# A helical minibinder against a halobacterial Nudix protein

A tryptophan offers its broad indole ring from a β-strand of the target, a Nudix hydrolase domain-containing protein from Halobacteria. Around it lie other strands, loops and a helix, and across this surface sits a two-helix minibinder of 63 residues.

Target sequence: MDGRCDTTNTMSLLPGTDVHQVRLGAKARITTADRVLLVQERHADGSPFWTLPGGGVVPDESLIGGLRRELREELDCAITIDSFRETVWYAHESGMHTLTAYRIFDCHLLSAPQPNPTEGIINYQWASHDTLPATMLPQLRFAL

Starting binder sequence: MSLKELKELLEFVKDVAKRFKKWIKSLRKAGKDKKFVDKLEKDFDKNAKLAIKILEKVIKALE

Modelled complex:
Amino acid sequence: MDGRCDTTNTMSLLPGTDVHQVRLGAKARITTADRVLLVQERHADGSPFWTLPGGGVVPDESLIGGLRRELREELDCAITIDSFRETVWYAHESGMHTLTAYRIFDCHLLSAPQPNPTEGIINYQWASHDTLPATMLPQLRFAL
Amino acid sequence: MSLKELKELLEFVKDVAKRFKKWIKSLRKAGKDKKFVDKLEKDFDKNAKLAIKILEKVIKALE
């Protein structure tokens, strides 16, 4: 597993300019009994959506290290990380036009998830492919 | 991310956008709430359009 932190492909960190950049993140695809673990977060307008747990990596952090940190922060749980599956995106509308390329890894839980509202996690569920919520990020729906 | 990987991601965004259009049509055909489906379409189209813009600019800067 390549664990490099890929903020190194950033085109610019120049403050106060109309900057376009791509950074890396990682997300966990955790399955049990044909169900996948989804977490619920909110968009900037307050509307809820479902996604995979995980997030962007910070500078000097490996993808694997960042994914473990995110699972601790978001769900207070430990994981094993198996294999890379797919890369998906999320485009952020901040002053720095940032696209996060999320590397999705197959993972297994080592402890029960406990959603952390301080990290913006409202809820979680185990969803089957037949019951994927319509408010799941569409780009993730097509990557599962 | 390498230039090759960025180009592959750009093509993936475009592919997902095509599949999303088909999915939205199926939601309307199934009678899902119009206001909900319209918001879902608007939010996705905005995100995908921005993603394409960002990827094209970053790719151009690396070429």

All structures and outcomes here are computed, so they reflect predictions about the interface and not measured affinities.

In the starting design, that tryptophan, target W89, meets F12, V13 and V16 from the binder's first helix and F44, N47 and A51 from its second. On one side, binder F20 and W23 lie against the target helix bearing P138 and F142. On the other, binder I54 rests against target H20, H97, T98 and L99. Each variant makes substitutions in the current lead, the best binder so far, and is compared with it.

## 1. Positions 19 and 54

With R to M at position 19 and I to L at position 54, the design ranks worse. In the first helix, M19 keeps the arginine's contact with target F142. In the second, leucine retains target H97 but gives up H20, T98 and L99. This suggests that isoleucine's branching fits the patch better, although the pairing leaves the cause uncertain. The starting design remains the current lead.

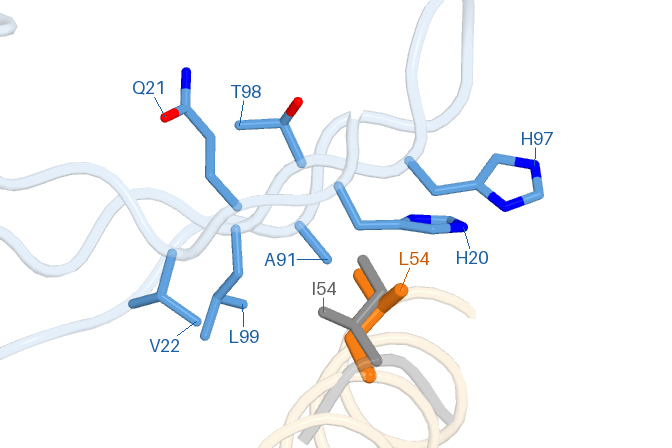
I to L at position 54 among target H20, H97, T98 and L99, with the old side chain gray, the new one orange and target residues blue. Dashes in these pictures mark polar contacts in a single prediction; the text follows the consensus of the predictions, so the two can differ.

## 2. Position 6

Substituting L to M at position 6 leaves predicted affinity about the same. This first-helix side chain still touches target V22 and now reaches N9, while binder V16 loses target Q139 and binder V58 loses target V22. Gain and losses may cancel, and leucine stays.

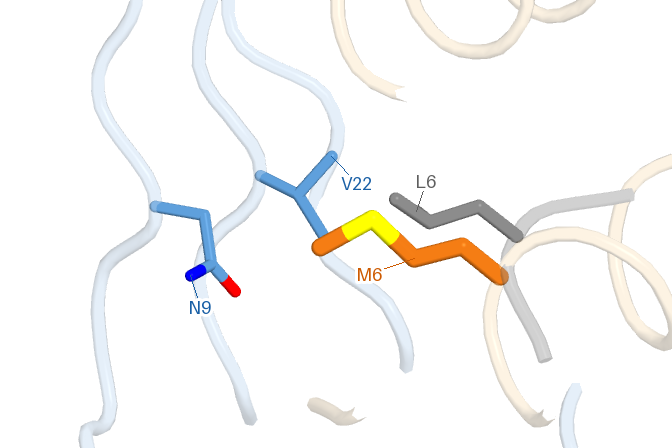
L to M at position 6, beside target N9 and V22.

## 3. Positions 47 and 55

N to V at position 47 and L to V at position 55 make the modelled interaction far weaker. The binder can no longer be placed reliably. In the current lead, binder N47 hydrogen-bonds to target W89 and the A91 backbone, while binder L55, farther along the second helix, touches target L99. Valine's side chain cannot form those bonds and has less reach than leucine, so either substitution could be responsible.

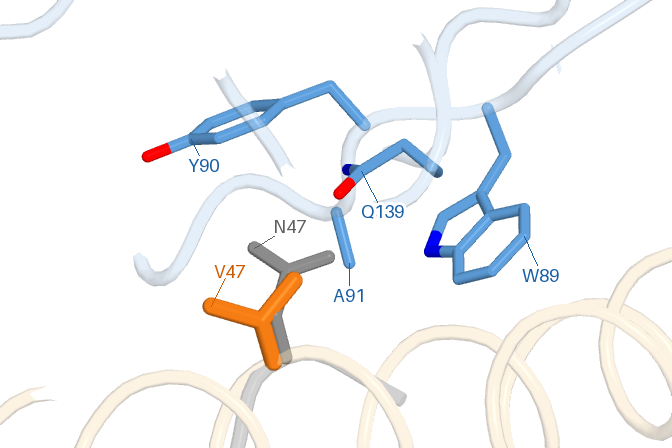
N to V at position 47, overlaid on the earlier pose near target W89, Y90 and A91.

## 4. Positions 47 and 50

When N to L at position 47 accompanies L to V at position 50, computed binding goes down sharply. The binder shifts, and L47 only grazes target L13 and L14, with the asparagine's hydrogen bonds gone. Binder L50 lies against target A91 and E93 in the current lead, whereas valine finds no lasting partner. The lost bonds may help set the binder's register, but neither substitution is tested alone.

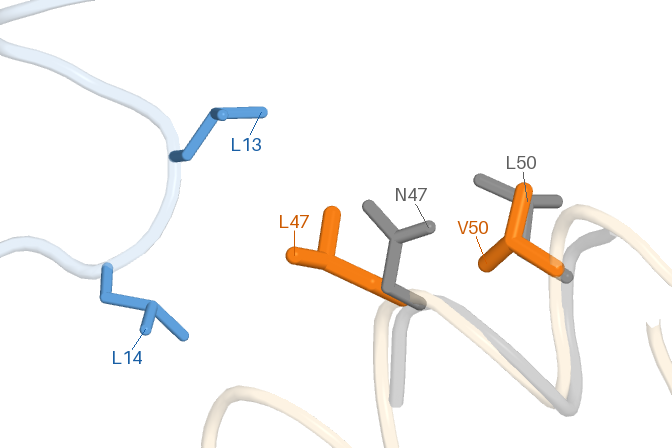
N to L at position 47 and L to V at position 50, with target L13 and L14 and the old binder overlaid on the new pose.

## 5. Positions 13 and 51

The variant with V to I at position 13 and A to V at position 51 ranks far lower. Both side chains still touch target W89, one from each helix, and V51 adds target A91 and L99. Binder N47, however, no longer nestles against target A91. Enlarging two neighbours of the same ring may crowd it.

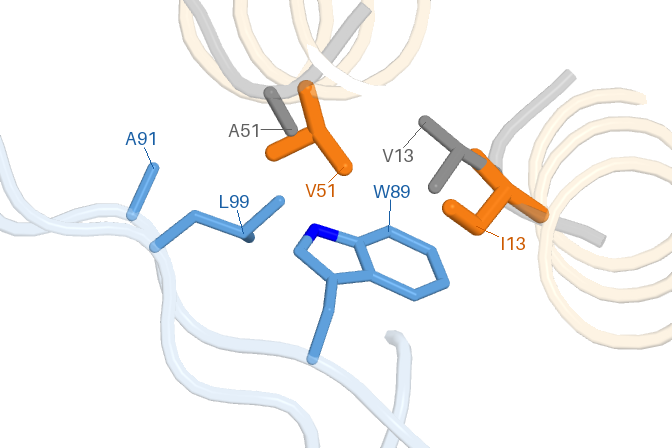
A to V at position 51 and V to I at position 13, around target W89, A91 and L99.

## 6. Position 51

With A to V at position 51 alone, predicted affinity decreases. Valine adds target L99 to alanine's contact with W89, but binder N47 again loses its close fit with target A91. The extra bulk probably disturbs the seating of the second helix. The drop is smaller than in variant 5, implying that isoleucine at position 13 adds a cost in that pairing.

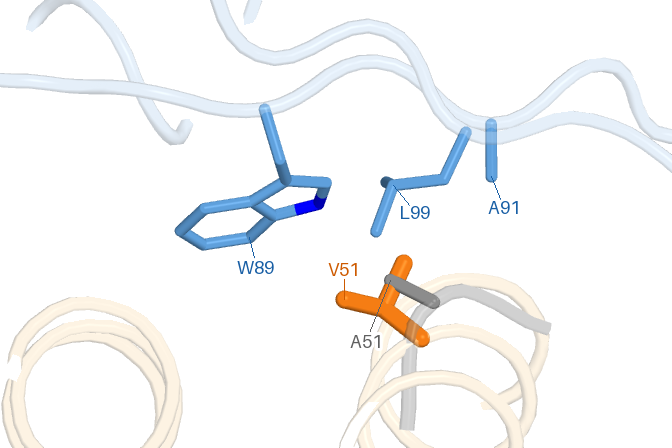
A to V at position 51, facing target W89, A91 and L99.

## 7. Positions 19 and 51

R to T at position 19, together with A to N at position 51, ranks far worse. No dependable bound arrangement emerges. In the current lead, these positions touch target F142 and W89 respectively. Asparagine is larger than alanine and polar, so the result is consistent with limited room at position 51, though threonine, a poorer helix former than arginine, may contribute.

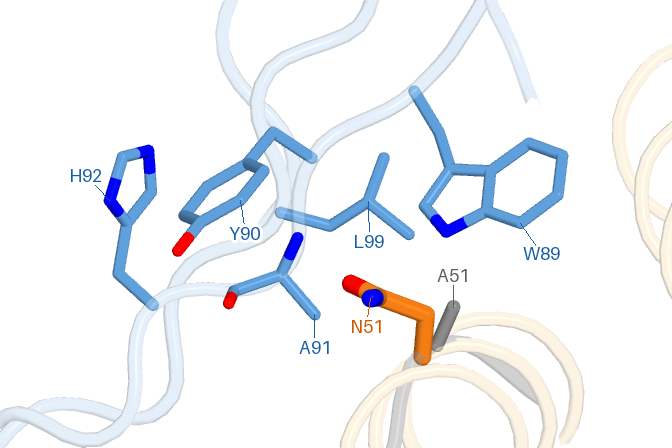
A to N at position 51, superimposed on the earlier pose with target W89, A91 and L99.

## 8. Positions 47 and 55

After N to R at position 47 and L to W at position 55, computed binding is essentially unchanged. The binder moves, and arginine trades the asparagine's bonds for a hydrogen bond to target H43 and a salt bridge with E93. Tryptophan keeps target L99 and adds V22, while binder F44 leaves target W89. The new contacts seem to compensate for the old, but the pair is not carried forward.

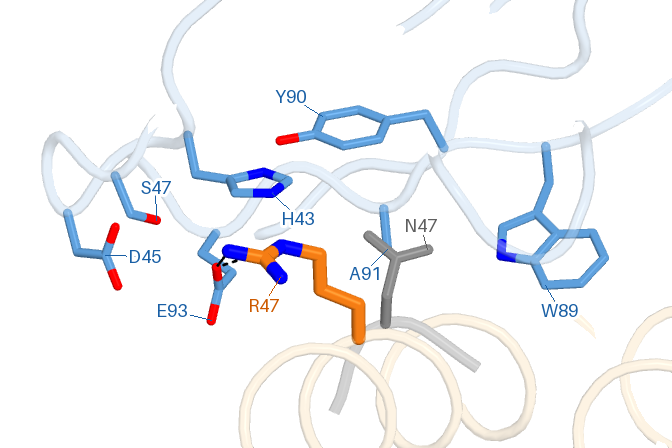
N to R at position 47, with target H43, W89, A91 and E93.

## 9. Position 54

Changing I to K at position 54 makes predicted affinity decrease steeply. Isoleucine sits against target H20, H97, T98 and L99, but with lysine the binder's placement becomes uncertain. A likely reason is the cost of stripping water from a charged group where a compact hydrocarbon fits.

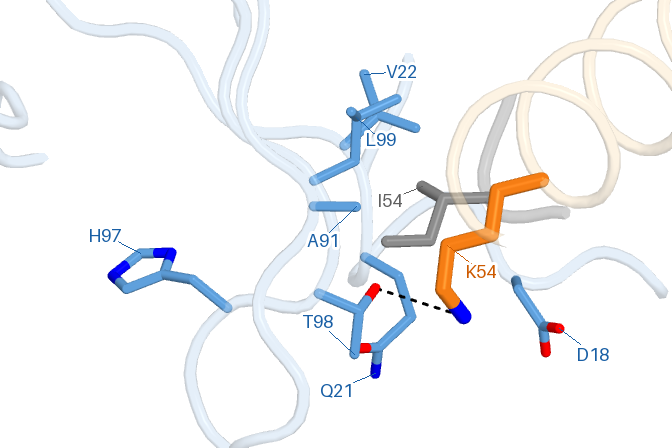
I to K at position 54, overlaid on the earlier pose beside target H97, T98 and L99.

## 10. Positions 35 and 61

With K to D at position 35 and A to R at position 61, the modelled interaction gets stronger. Position 35, early in the second helix, has no persistent target contact before or after. Near the far end, arginine hydrogen-bonds to the backbone of target H20, where alanine has no regular partner. That bond is a plausible explanation, but an indirect effect of aspartate cannot be excluded. Both substitutions enter the current lead.

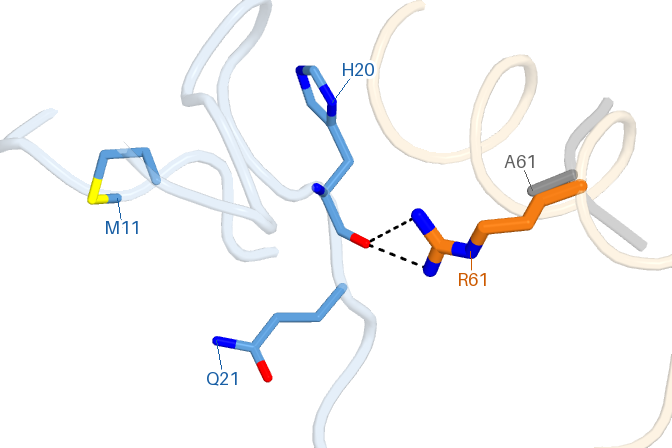
A to R at position 61, near target M11, H20 and Q21.

## 11. Positions 1 and 47

Combining M to F at position 1 with N to I at position 47 ranks far lower. At the binder's terminus, phenylalanine keeps target L24 and A101 and exchanges R103 for V22 and R23. Isoleucine still touches target Y90 and A91 but lacks the asparagine's hydrogen bonds. Their loss is a reasonable suspect, given the valine and leucine variants at position 47, though each includes a second substitution.

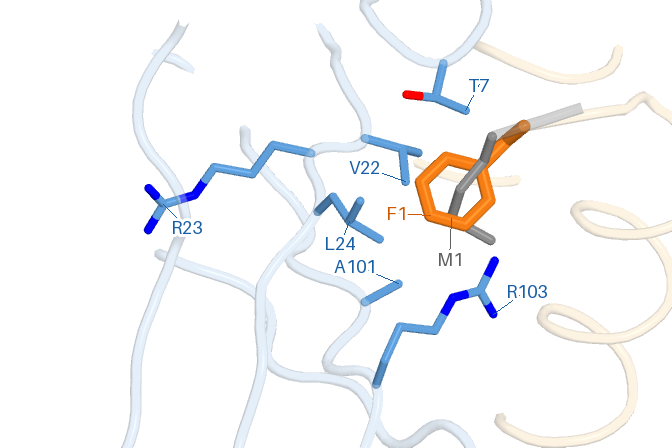
M to F at position 1, among target V22, R23, L24, A101 and R103.

## 12. Positions 12 and 54

F to Y at position 12 and I to Q at position 54 send computed binding far down. The prediction gives no trustworthy complex. Tyrosine adds a hydroxyl to a ring that lies against target E86, V88 and W89 in the current lead. Glutamine puts an amide in isoleucine's place beside target L99. The lysine result makes polarity at position 54 a likely factor, without clearing tyrosine.

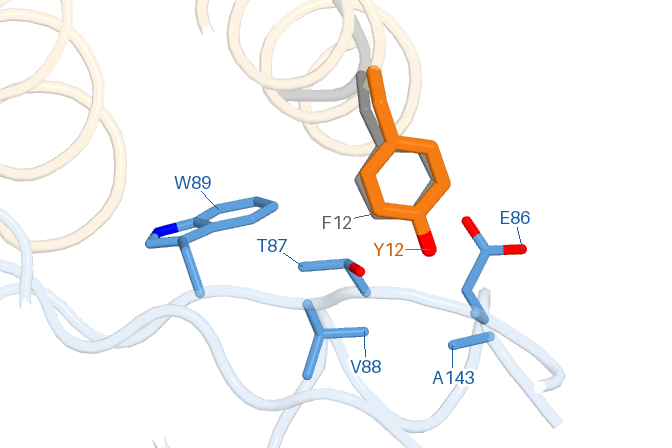
F to Y at position 12, superimposed on the earlier pose near target E86, V88 and W89.

## 13. Position 9

With L to K at position 9, the design ranks far worse. This first-helix leucine touches target T87 in the current lead, and the lysine variant has no well-defined placement. That modest contact hardly explains so large an effect, although a charge may be poorly tolerated between helix and sheet.

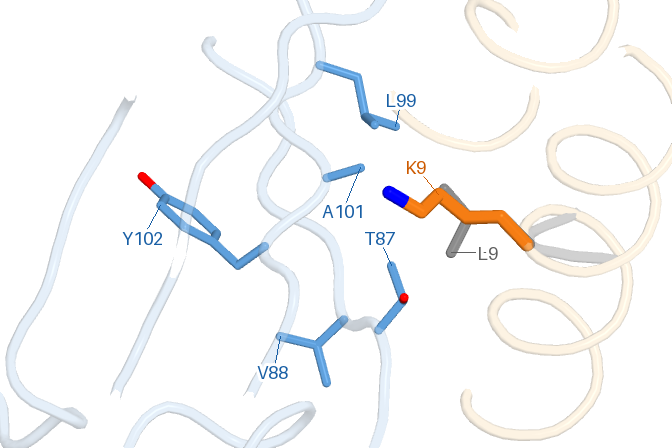
L to K at position 9, overlaid on the earlier pose with target T87, L99 and A101.

## 14. Positions 9 and 55

Following L to Q at position 9 and L to Y at position 55, the modelled interaction gets much weaker. The leucines touch target T87 and L99 respectively, and their replacements leave the binding geometry unresolved. Since position 55 accepts a large ring in variant 8, polarity at position 9 is the likelier cause, though it is not isolated here.

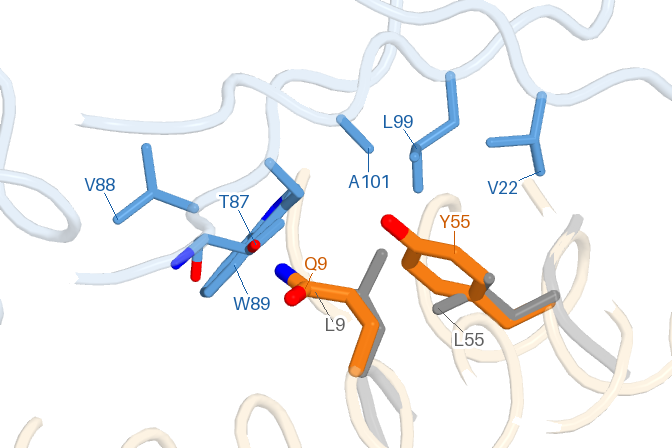
L to Q at position 9 and L to Y at position 55, set onto the earlier pose near target V22, T87 and L99.

## 15. Positions 40 and 50

L to H at position 40 plus L to M at position 50 decreases predicted affinity. In the second helix, histidine settles against target P138, whereas leucine only brushes it and A134. Methionine keeps target A91 and extends to E93 and M96. These added contacts do not explain the decline, and both leucines stay.

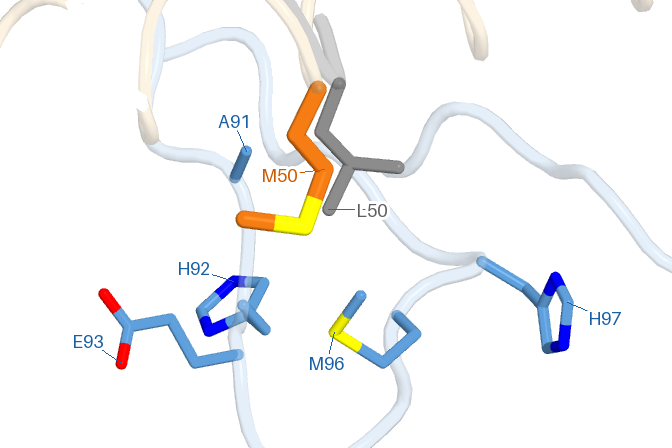
L to M at position 50, beside target A91, E93 and M96.

## 16. Position 12

With F to H at position 12, the design ranks higher. Phenylalanine lies against target E86, V88 and W89, whereas histidine touches E86 and T87 and hydrogen-bonds to the T87 backbone. A smaller ring able to bond to the strand plausibly suits this spot. Elsewhere, binder L40, D43 and F44 gain contacts with the target helix, while binder E5 loses its salt bridge with target R103. H12 joins the current lead.

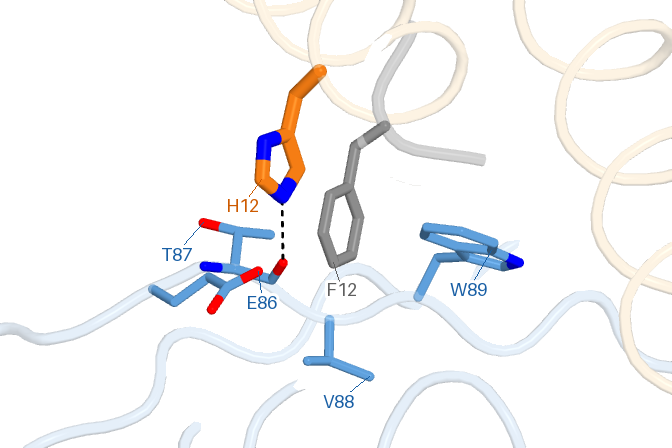
F to H at position 12, along target E86, T87, V88 and W89.

## 17. Position 13

V to I at position 13 leaves computed binding about level. Either side chain touches target W89, and binder L9 and A48 gain contacts with target A101 and W89 respectively. The extra carbon appears tolerable with alanine at position 51, although this background also differs from variant 5 elsewhere. Valine is retained.

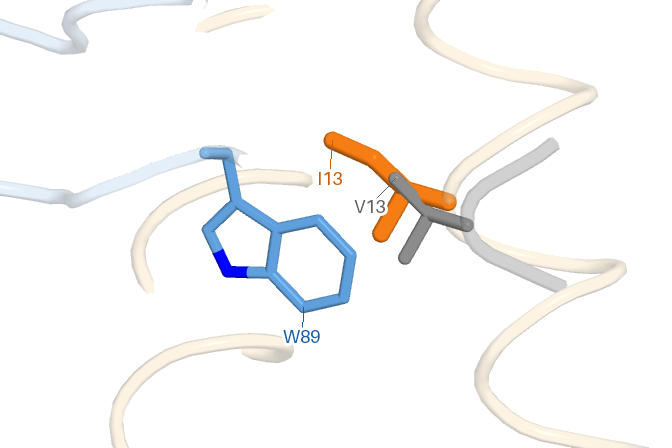
V to I at position 13, next to target W89.

## The final design and what the predictions favor

The best design is variant 16, which ranks far better than the start. It carries F to H at position 12, K to D at position 35 and A to R at position 61.

Final binder sequence: MSLKELKELLEHVKDVAKRFKKWIKSLRKAGKDKDFVDKLEKDFDKNAKLAIKILEKVIKRLE

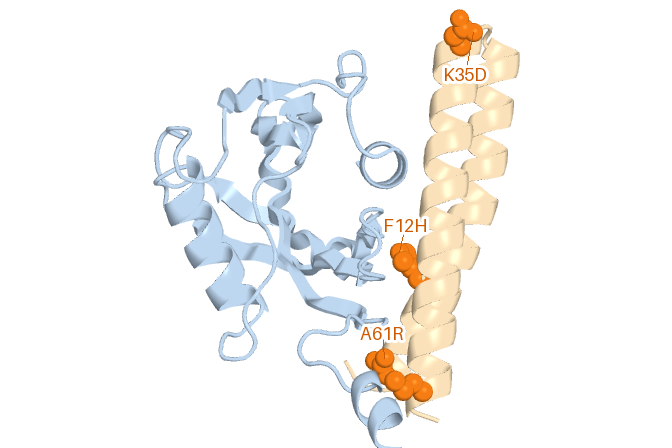
The final complex, with the target pale blue, the binder pale orange and side chains that differ from the start as orange spheres.

Around target W89, the predictions favor a close nonpolar fit from binder V13, V16 and F44, with a small alanine at position 51. Binder position 47 appears to want a hydrogen-bonding side chain: asparagine engages target W89, Q139 and the A91 backbone, while arginine, paired with tryptophan at position 55, gives a comparable ranking in a shifted pose.

On the flanks, binder F20 and W23 cover target F142, and the predictions prefer leucine at position 9 and isoleucine at position 54. They also favor polar side chains that reach the target backbone: binder H12 to target T87 and, in combination with D35, binder R61 to target H20.

The modelled results argue against charge at binder positions 9 and 54, and probably against neutral polar groups there too. They also discourage extra bulk at position 51 and, on the evidence of paired substitutions, purely hydrocarbon side chains at position 47.